The target, a phage associated protein from Neisseria gonorrhoeae: MKNAVYAHQIETDLYDGCYISTTTDKEIAKKFATSSGIENGYIYVLNRDLFGQYSIFEYEVEHPENPDEKEVTIRAEDCGCIPEEVIIAKELIEIN

The starting binder, a 112-residue nanobody: EVQLVESGGGLVQAGGSLRLSCVASGIISSSNGLAWYRQPPGNERDWVATIFEDRTNYADSVKGRFTVSRDNAKNTLYLQMNSLEPEDTATYYCWDALNYIWGQGTLVTVSS

Predicted starting complex, target first:
């Protein structure tokens, strides 16, 4: 199992139900971060080994609409931002 | 691309100290989250410590005994291991989260 997941956003509005979509596939994260090549964006690498220590929960999608996206849905316990401690890289993805 | 090479492992008596190094062949910066993992003989790889920007985190089993640090000018990650116990015996790996690259490991054996 890959020890990291990639996110293109690390905060939720309260209205989004506290869930953040991540993926185990870096190229998929890049597509979301750049809106499929329209604009520059960031991806964040999250260390799954720290999720237990920082009360971040992973959820399996039993019937994923897009299984090729390799989605891992996560949520912080307090419905807040992903704690800085689990973010272990941040990369600007530039469009060309 | 970055390649990682660990060194500094060896045989040490319980209570002793070792300093591990992980040298990157490419440029690393504070944007490269770096970590130490270890794999005890016959067991799964366990997380030990992480450094990203100026933040560090440690597994409970090593807190107070191990210190992770880095020298970006030398492209090197360090793990200072003090008060070593036989349970610390493992192959130690460094990991670059930005590039998702593992080193080949260095063996640490702690004898009673």
């Amino acid at each position: 199992m890959k020890n990291a997941v990639y996110a293109h956003q690390i905060e939720t509005d309260l209205y989004d139900g506290c869930y953040i979509s991540t993926t185990t596939d870096k190229e998929i994260a890049k597509k979301f971060a750049t809106s499929s090549g329209i604009e520059n964006g960031y991806i964040y690498v999250l260390n799954r080994d720290l999720f237990g220590q920082y009360s971040i929960f992973e959820y399996e999608v039993e019937h994923p609409e897009n299984p090729d996206e390799k989605e891992v849905t996560i949520r912080a316990e307090d419905c807040g931002c992903i704690p800085e401690e689990v973010i272990i890289a941040k990369e600007l993805i530039e469009i060309n | 691309e970055v390649q990682l090479v660990e060194s500094g492992g060896g045989l040490v008596q319980a209570g002793g100290s070792l300093r591990l190094s992980c040298v990157a062949s490419g440029i690393i910066s504070s944007s490269n989250g770096l970590a130490w993992y270890r794999q005890p003989p016959g067991n799964e790889r366990d997380w030990v410590a992480t450094i990203f920007e100026d933040r560090t985190n440690y597994a409970d089993s090593v807190k107070g005994r191990f210190t992770v640090s880095r020298d970006n000018a030398k492209n090197t990650l360090y793990l200072q291991m003090n008060s070593l116990e036989p349970e610390d015996t493992a192959t130690y790996y460094c990991w670059d989260a930005l590039n998702y690259i593992w080193g080949q490991g260095t063996l640490v054996t702690v004898s009673s």

The site centred on the target's Ile88 to Glu91 strand, together with its N-terminal residues and nearby helical segments. Numbering is sequential along each chain, with no antibody scheme applied. All structures were computed, and the effect of each substitution was inferred from those predictions rather than measured.

At the start, the binder's Thr50, Phe52, Trp95 and Ala97 surrounded target Ile88, while Leu98 lay against target Ala89 and Glu91. Framework residues Tyr37 and Trp47 met target Asp49, and Arg55 in CDR2 formed a salt bridge with target Glu84. Each candidate was compared with the parent, meaning the best design up to that point.

## Candidate 1: Gly33Leu

The binder was altered by Gly33Leu, and its predicted grip on the target loosened sharply. In the parent, Gly33 of CDR1 made a backbone-to-backbone hydrogen bond with target Ile88. With leucine, the binder could not be placed reliably. Such a bond requires the two main chains to approach closely, which probably left little room for a branched side chain.

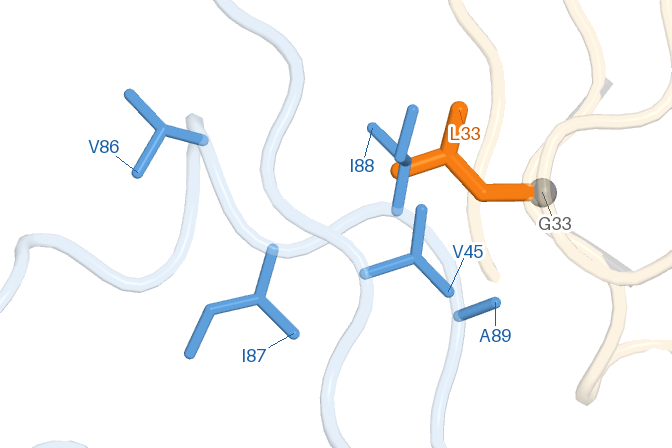
Gly33Leu laid onto the parent's pose, with the old residue gray, the new side chain orange and target residues, including Val45 and Ile88, blue. The close-ups each come from a single predicted structure, whose polar contacts are dashed; the discussion ignores those that don't recur across predictions.

## Candidate 2: Asn57Phe

The predicted affinity conferred by Asn57Phe trailed that of the parent. Asn57 in CDR2 had hydrogen-bonded to target Tyr54 and the backbone of Glu85. Phenylalanine still rested on Glu85, but its ring could form neither bond, a likely cause of the decline. Binder Trp47 also lost its packing on target Asp49, and Arg55 its bond to the target's Glu84 backbone.

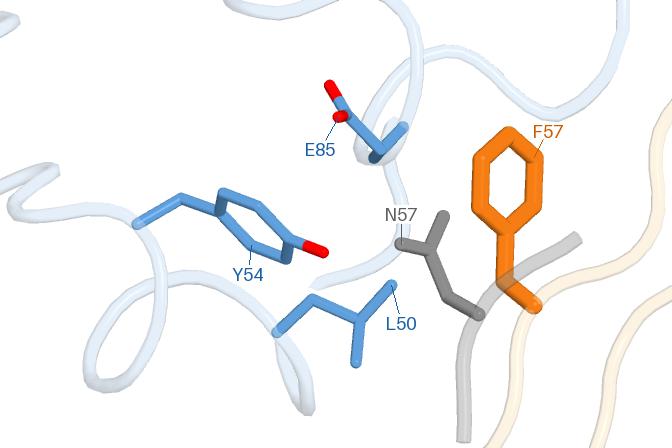
Asn57Phe beside target Leu50, Tyr54 and Glu85.

## Candidate 3: Gly33Arg

Introducing Gly33Arg gave a steep decline in predicted binding. The parent's arrangement, with glycine bonded to the backbone of target Ile88, gave way to an uncertain pose. Arginine is flexible, but it would have brought both bulk and charge against a largely hydrophobic surface.

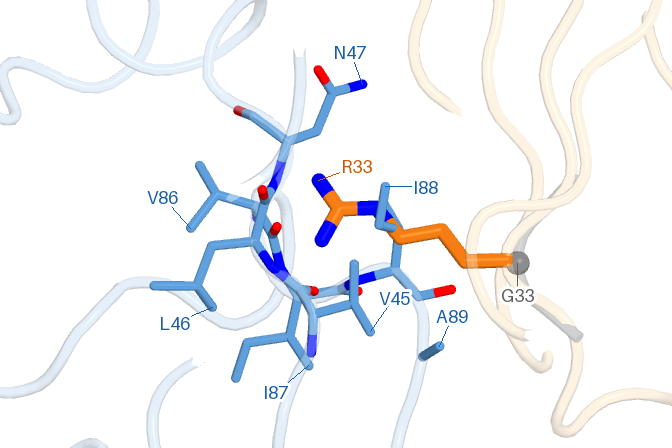
Gly33Arg overlaid on the parent's pose, near target Val45, Asn47 and Ile88.

## Candidate 4: Tyr58Phe

Against the parent, the Tyr58Phe variant roughly tied on predicted affinity. This CDR2 residue only grazed target Gln53, with or without its hydroxyl, so that group appeared to contribute little. The parent kept its tyrosine.

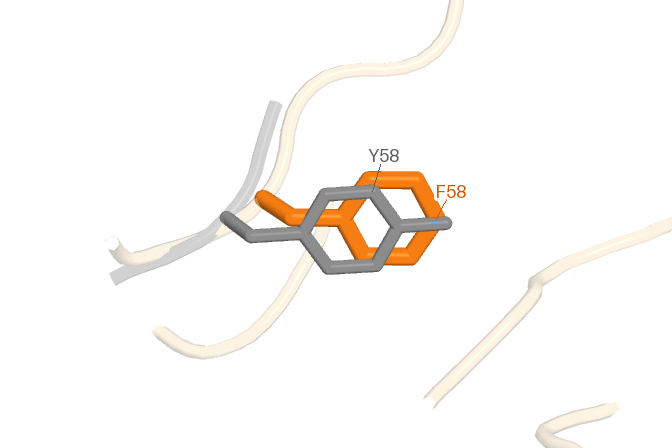
Tyr58Phe, with no target residue close enough to be drawn.

## Candidate 5: Gly33Lys

According to the prediction, Gly33Lys made the binder far worse at holding the target. No dependable complex emerged to preserve the backbone bond with target Ile88. Lysine is slimmer than arginine, but it presumably posed the same problem of fitting a long, charged chain into a tight space.

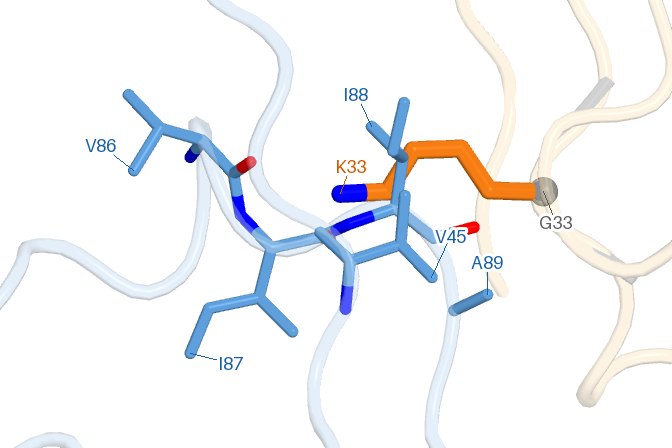
Gly33Lys superimposed on the parent's pose, near target Val45, Ile87 and Ile88.

## Candidate 6: Ser31Gly

Predicted binding by the Ser31Gly variant surpassed that of the parent. Ser31 in CDR1 had merely brushed target Ile88, Ala89 and Lys90, whereas glycine formed a backbone-to-backbone hydrogen bond with Lys90. Glycine can adopt backbone angles that are costly for other residues, which may have let the loop extend the pairing that Gly33 already made with this strand. This variant became the parent.

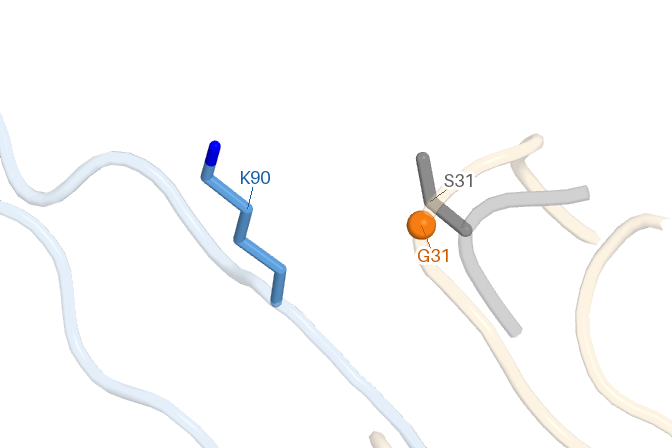
Ser31Gly next to target Lys90.

## Candidate 7: Gly31Lys

The new parent was altered by Gly31Lys, which loosened its modelled grip. The backbone bond to target Lys90 disappeared, leaving only glancing contact with Ile88 and Ala89. Since neutral serine had also lacked that bond, the loss of glycine's small size or flexibility was a simpler explanation than charge repulsion alone. Gly31 stayed.

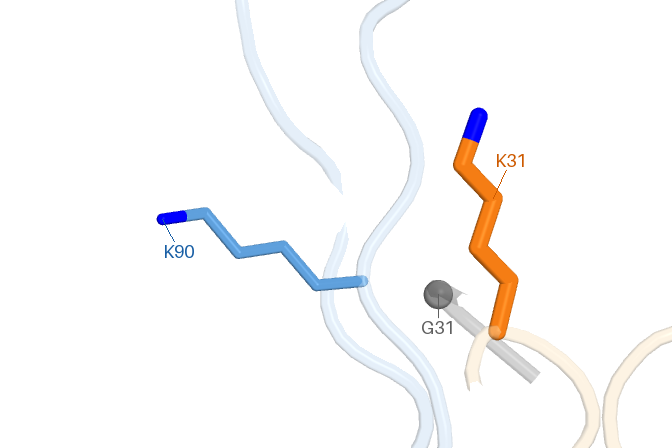
Gly31Lys next to target Lys90.

## Candidate 8: Tyr100Val

The computed affinity conferred by Tyr100Val fell far below the parent's. In this parent, Tyr100 of CDR3 lay against target Lys2 and Ala4 and hydrogen-bonded to Asn3. Valine kept none of these contacts and scarcely reached target Tyr6. It had no side-chain group for hydrogen bonding and was probably too short to cover the N-terminal segment.

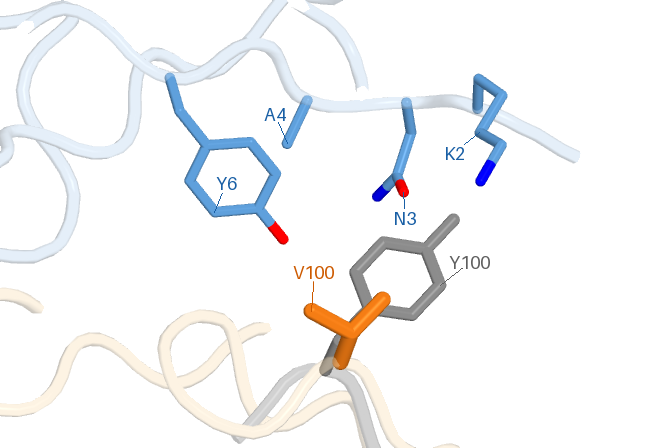
Tyr100Val with target Lys2, Asn3, Ala4 and Tyr6.

## Candidate 9: Phe52Ile

Introducing Phe52Ile brought a decline in predicted binding. The ring of Phe52 in CDR2 had spanned target Ile87, Ile88 and Ala89, while isoleucine reached only Ile88. Both side chains are hydrophobic, so the difference likely came from how much of this nonpolar patch each could cover.

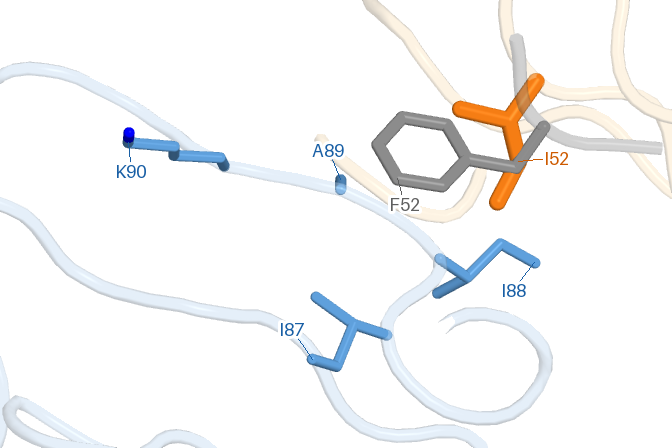
Phe52Ile beside target Ile87, Ile88, Ala89 and Lys90.

## Candidate 10: Trp95Tyr

Against the parent, the Trp95Tyr variant lost heavily on predicted affinity. Trp95 in CDR3 had bridged two parts of the site, touching target Asn3 and Ala4 as well as Ile88. The tyrosine variant had no trustworthy pose, so its contacts could not be read. A smaller ring with a polar tip may have been unable to fill the same space.

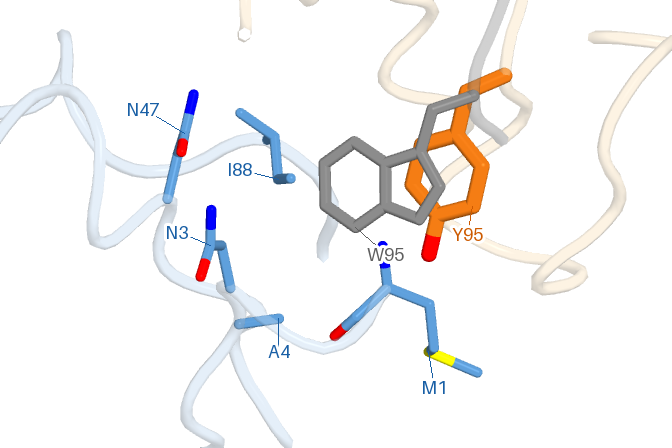
Trp95Tyr near target Asn3, Ala4, Asn47 and Ile88.

## Candidate 11: Phe52Trp

According to the prediction, Phe52Trp left the binder much worse at holding the target. Phenylalanine's packing across target Ile87 to Ala89 was replaced by no well-defined binding mode. Taken with the isoleucine result, this suggested a space suited to a single flat ring, with tryptophan too large for it.

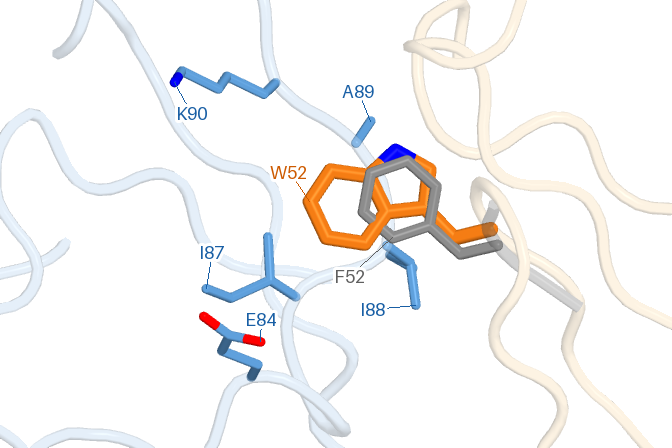
Phe52Trp with target Glu84 and Ile87 through Lys90.

## Candidate 12: Leu98Tyr

Modelled binding by the Leu98Tyr variant lagged far behind that of the parent. Leu98 in CDR3 had rested on target Ala89 and Glu91, and its backbone had hydrogen-bonded to target Lys26. With tyrosine, the binder's placement became uncertain. The longer, rigid ring may not have fitted, though there were no reliable contacts to confirm this.

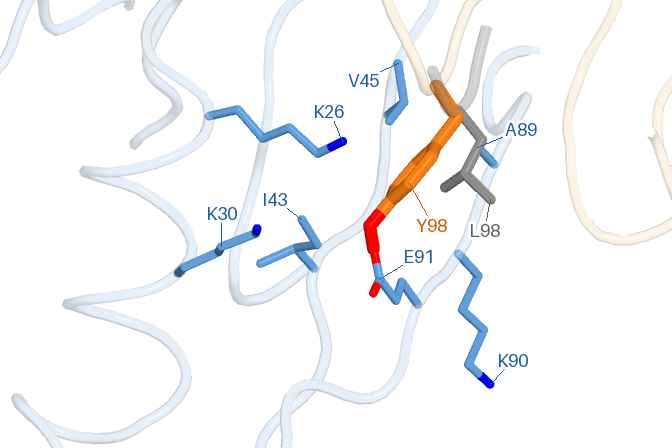
Leu98Tyr near target Lys26, Ala89 and Glu91.

## Candidate 13: Gly33His

The binder was altered by Gly33His, and its predicted hold weakened greatly. Where glycine had paired with the backbone of target Ile88, histidine yielded no convincing pose. Histidine is often neutral and can form hydrogen bonds, but neither property appeared to compensate for the bulk of its ring.

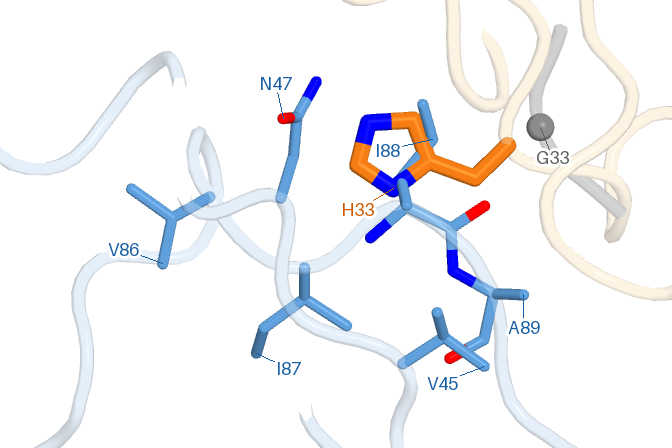
Gly33His laid onto the parent's pose, near target Val45, Asn47 and Ile88.

## Candidate 14: Gly33Val

The affinity expected from Gly33Val trailed the parent's by a wide margin, and the complex was again poorly defined. Valine is compact and would seem a chemical match for target Ile88. However, it branches right beside the main chain, where it could obstruct the close approach that glycine's hydrogen bond needed.

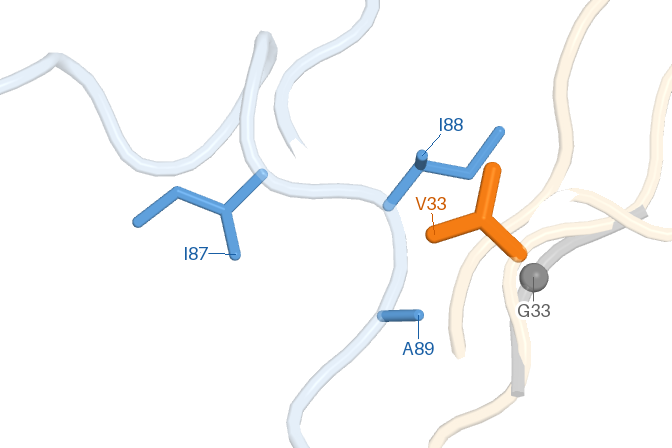
Gly33Val overlaid on the parent's pose, beside target Ile87, Ile88 and Ala89.

## Candidate 15: Gly33Phe

Introducing Gly33Phe produced a large drop in computed binding. No credible pose retained the backbone pairing with target Ile88. Aliphatic, positively charged and aromatic replacements had now fared alike, pointing to a need for glycine's size or backbone freedom at this position.

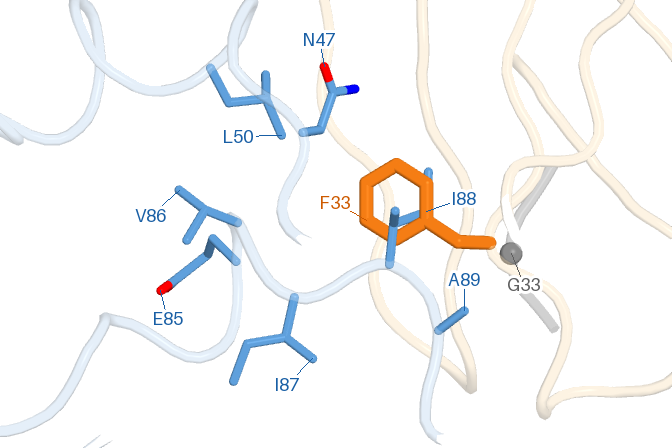
Gly33Phe superimposed on the parent's pose, near target Asn47, Leu50 and Ile88.

## Candidate 16: Tyr100Trp

Against the parent, the Tyr100Trp variant won on predicted affinity. Tryptophan kept the packing on target Lys2 and Ala4, extended it to Val5, Tyr6 and Val45, and hydrogen-bonded to Tyr6 instead of Asn3. Binder Leu98 lost its backbone bond to target Lys26, but the broader coverage apparently outweighed that. The order of valine, tyrosine and tryptophan fitted a surface that rewarded a large aromatic group. This variant, still carrying Ser31Gly, became the parent.

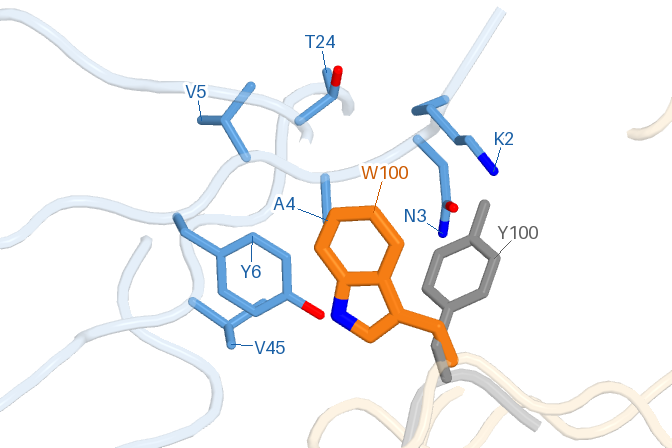
Tyr100Trp with target Lys2 through Tyr6, Thr24 and Val45.

## Candidate 17: Asn57Trp

According to the prediction, Asn57Trp made the binder far worse at holding the target. In this parent, Asn57 lay against target Leu50 and hydrogen-bonded to Tyr54. Tryptophan kept the Leu50 contact, packed against Glu85 and bonded to its backbone, but gave up Tyr54. Elsewhere, binder Trp100 gained contact with target Thr24, while binder Thr50 lost a hydrogen bond to target Asn47. Both aromatic replacements at position 57 removed the Tyr54 bond and disturbed other contacts, suggesting that a small polar residue fitted better. Asn57 stayed.

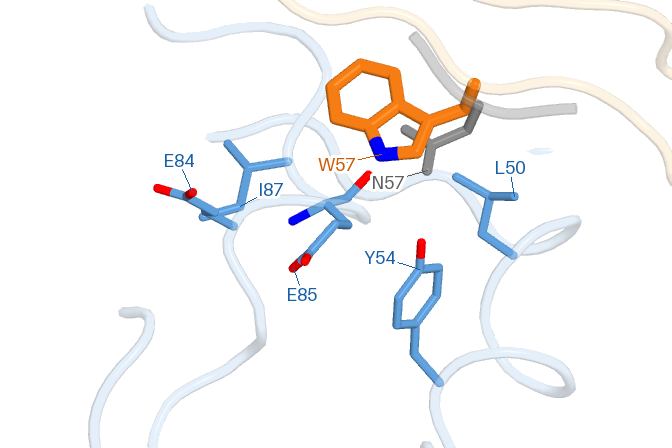
Asn57Trp near target Leu50, Tyr54 and Glu85.

## Candidate 18: Tyr58Arg

Predicted binding by the Tyr58Arg variant resembled that of the parent. Arginine, like tyrosine and phenylalanine, only skimmed target Gln53. The position was probably too peripheral for even a new charge to matter, and the substitution was not carried forward.

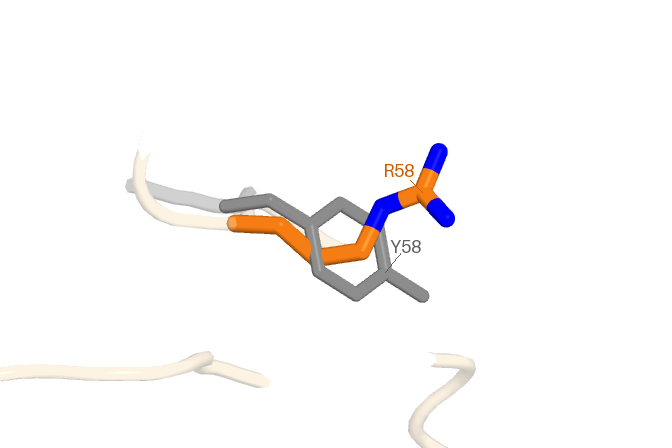
Tyr58Arg, with no target residue near enough to appear.

## The resulting design

The best design combined Ser31Gly/Tyr100Trp: EVQLVESGGGLVQAGGSLRLSCVASGIISSGNGLAWYRQPPGNERDWVATIFEDRTNYADSVKGRFTVSRDNAKNTLYLQMNSLEPEDTATYYCWDALNWIWGQGTLVTVSS

It was predicted to bind far better than the starting nanobody, although confidence in its modelled interface was only moderate.

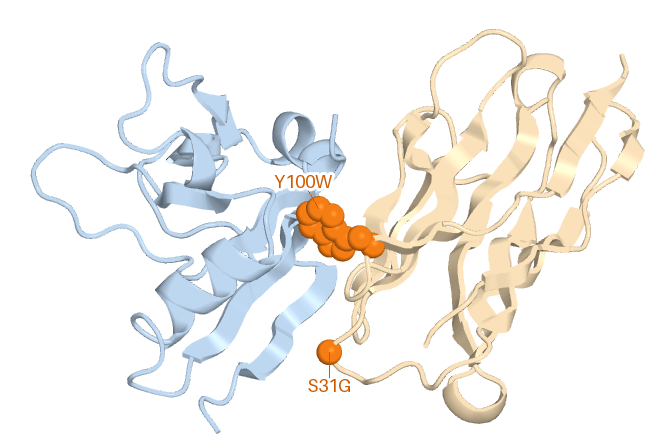
The whole final complex, with the target pale blue, the binder pale orange and the Ser31Gly/Tyr100Trp substitutions as orange spheres.

## What the predictions favored

Along the target's Ile88 to Lys90 stretch, the predictions favored backbone pairing through glycine at binder positions 31 and 33. Around target Ile88, they favored closely fitted aromatics, Phe52 and Trp95, with leucine preferred to tyrosine at nearby position 98. The target's N-terminal segment suited a broad tryptophan ring at binder position 100, while target Tyr54 suited the small hydrogen-bonding side chain of Asn57.

The binder's Tyr37, Trp47, Thr50, Arg55 and Ala97 also carried the final interface, but were never varied, so their preferences remained unknown. Position 58 tolerated both replacements without benefit.

The changes to avoid were side chains of valine's size or larger at 33 (smaller ones were not tried), serine or lysine at 31, bulky aromatics at 57 and a short side chain like valine at 100. Even seemingly conservative swaps at 52 and 95 were costly. Among the substitutions tried, extra bulk improved predicted binding only at position 100.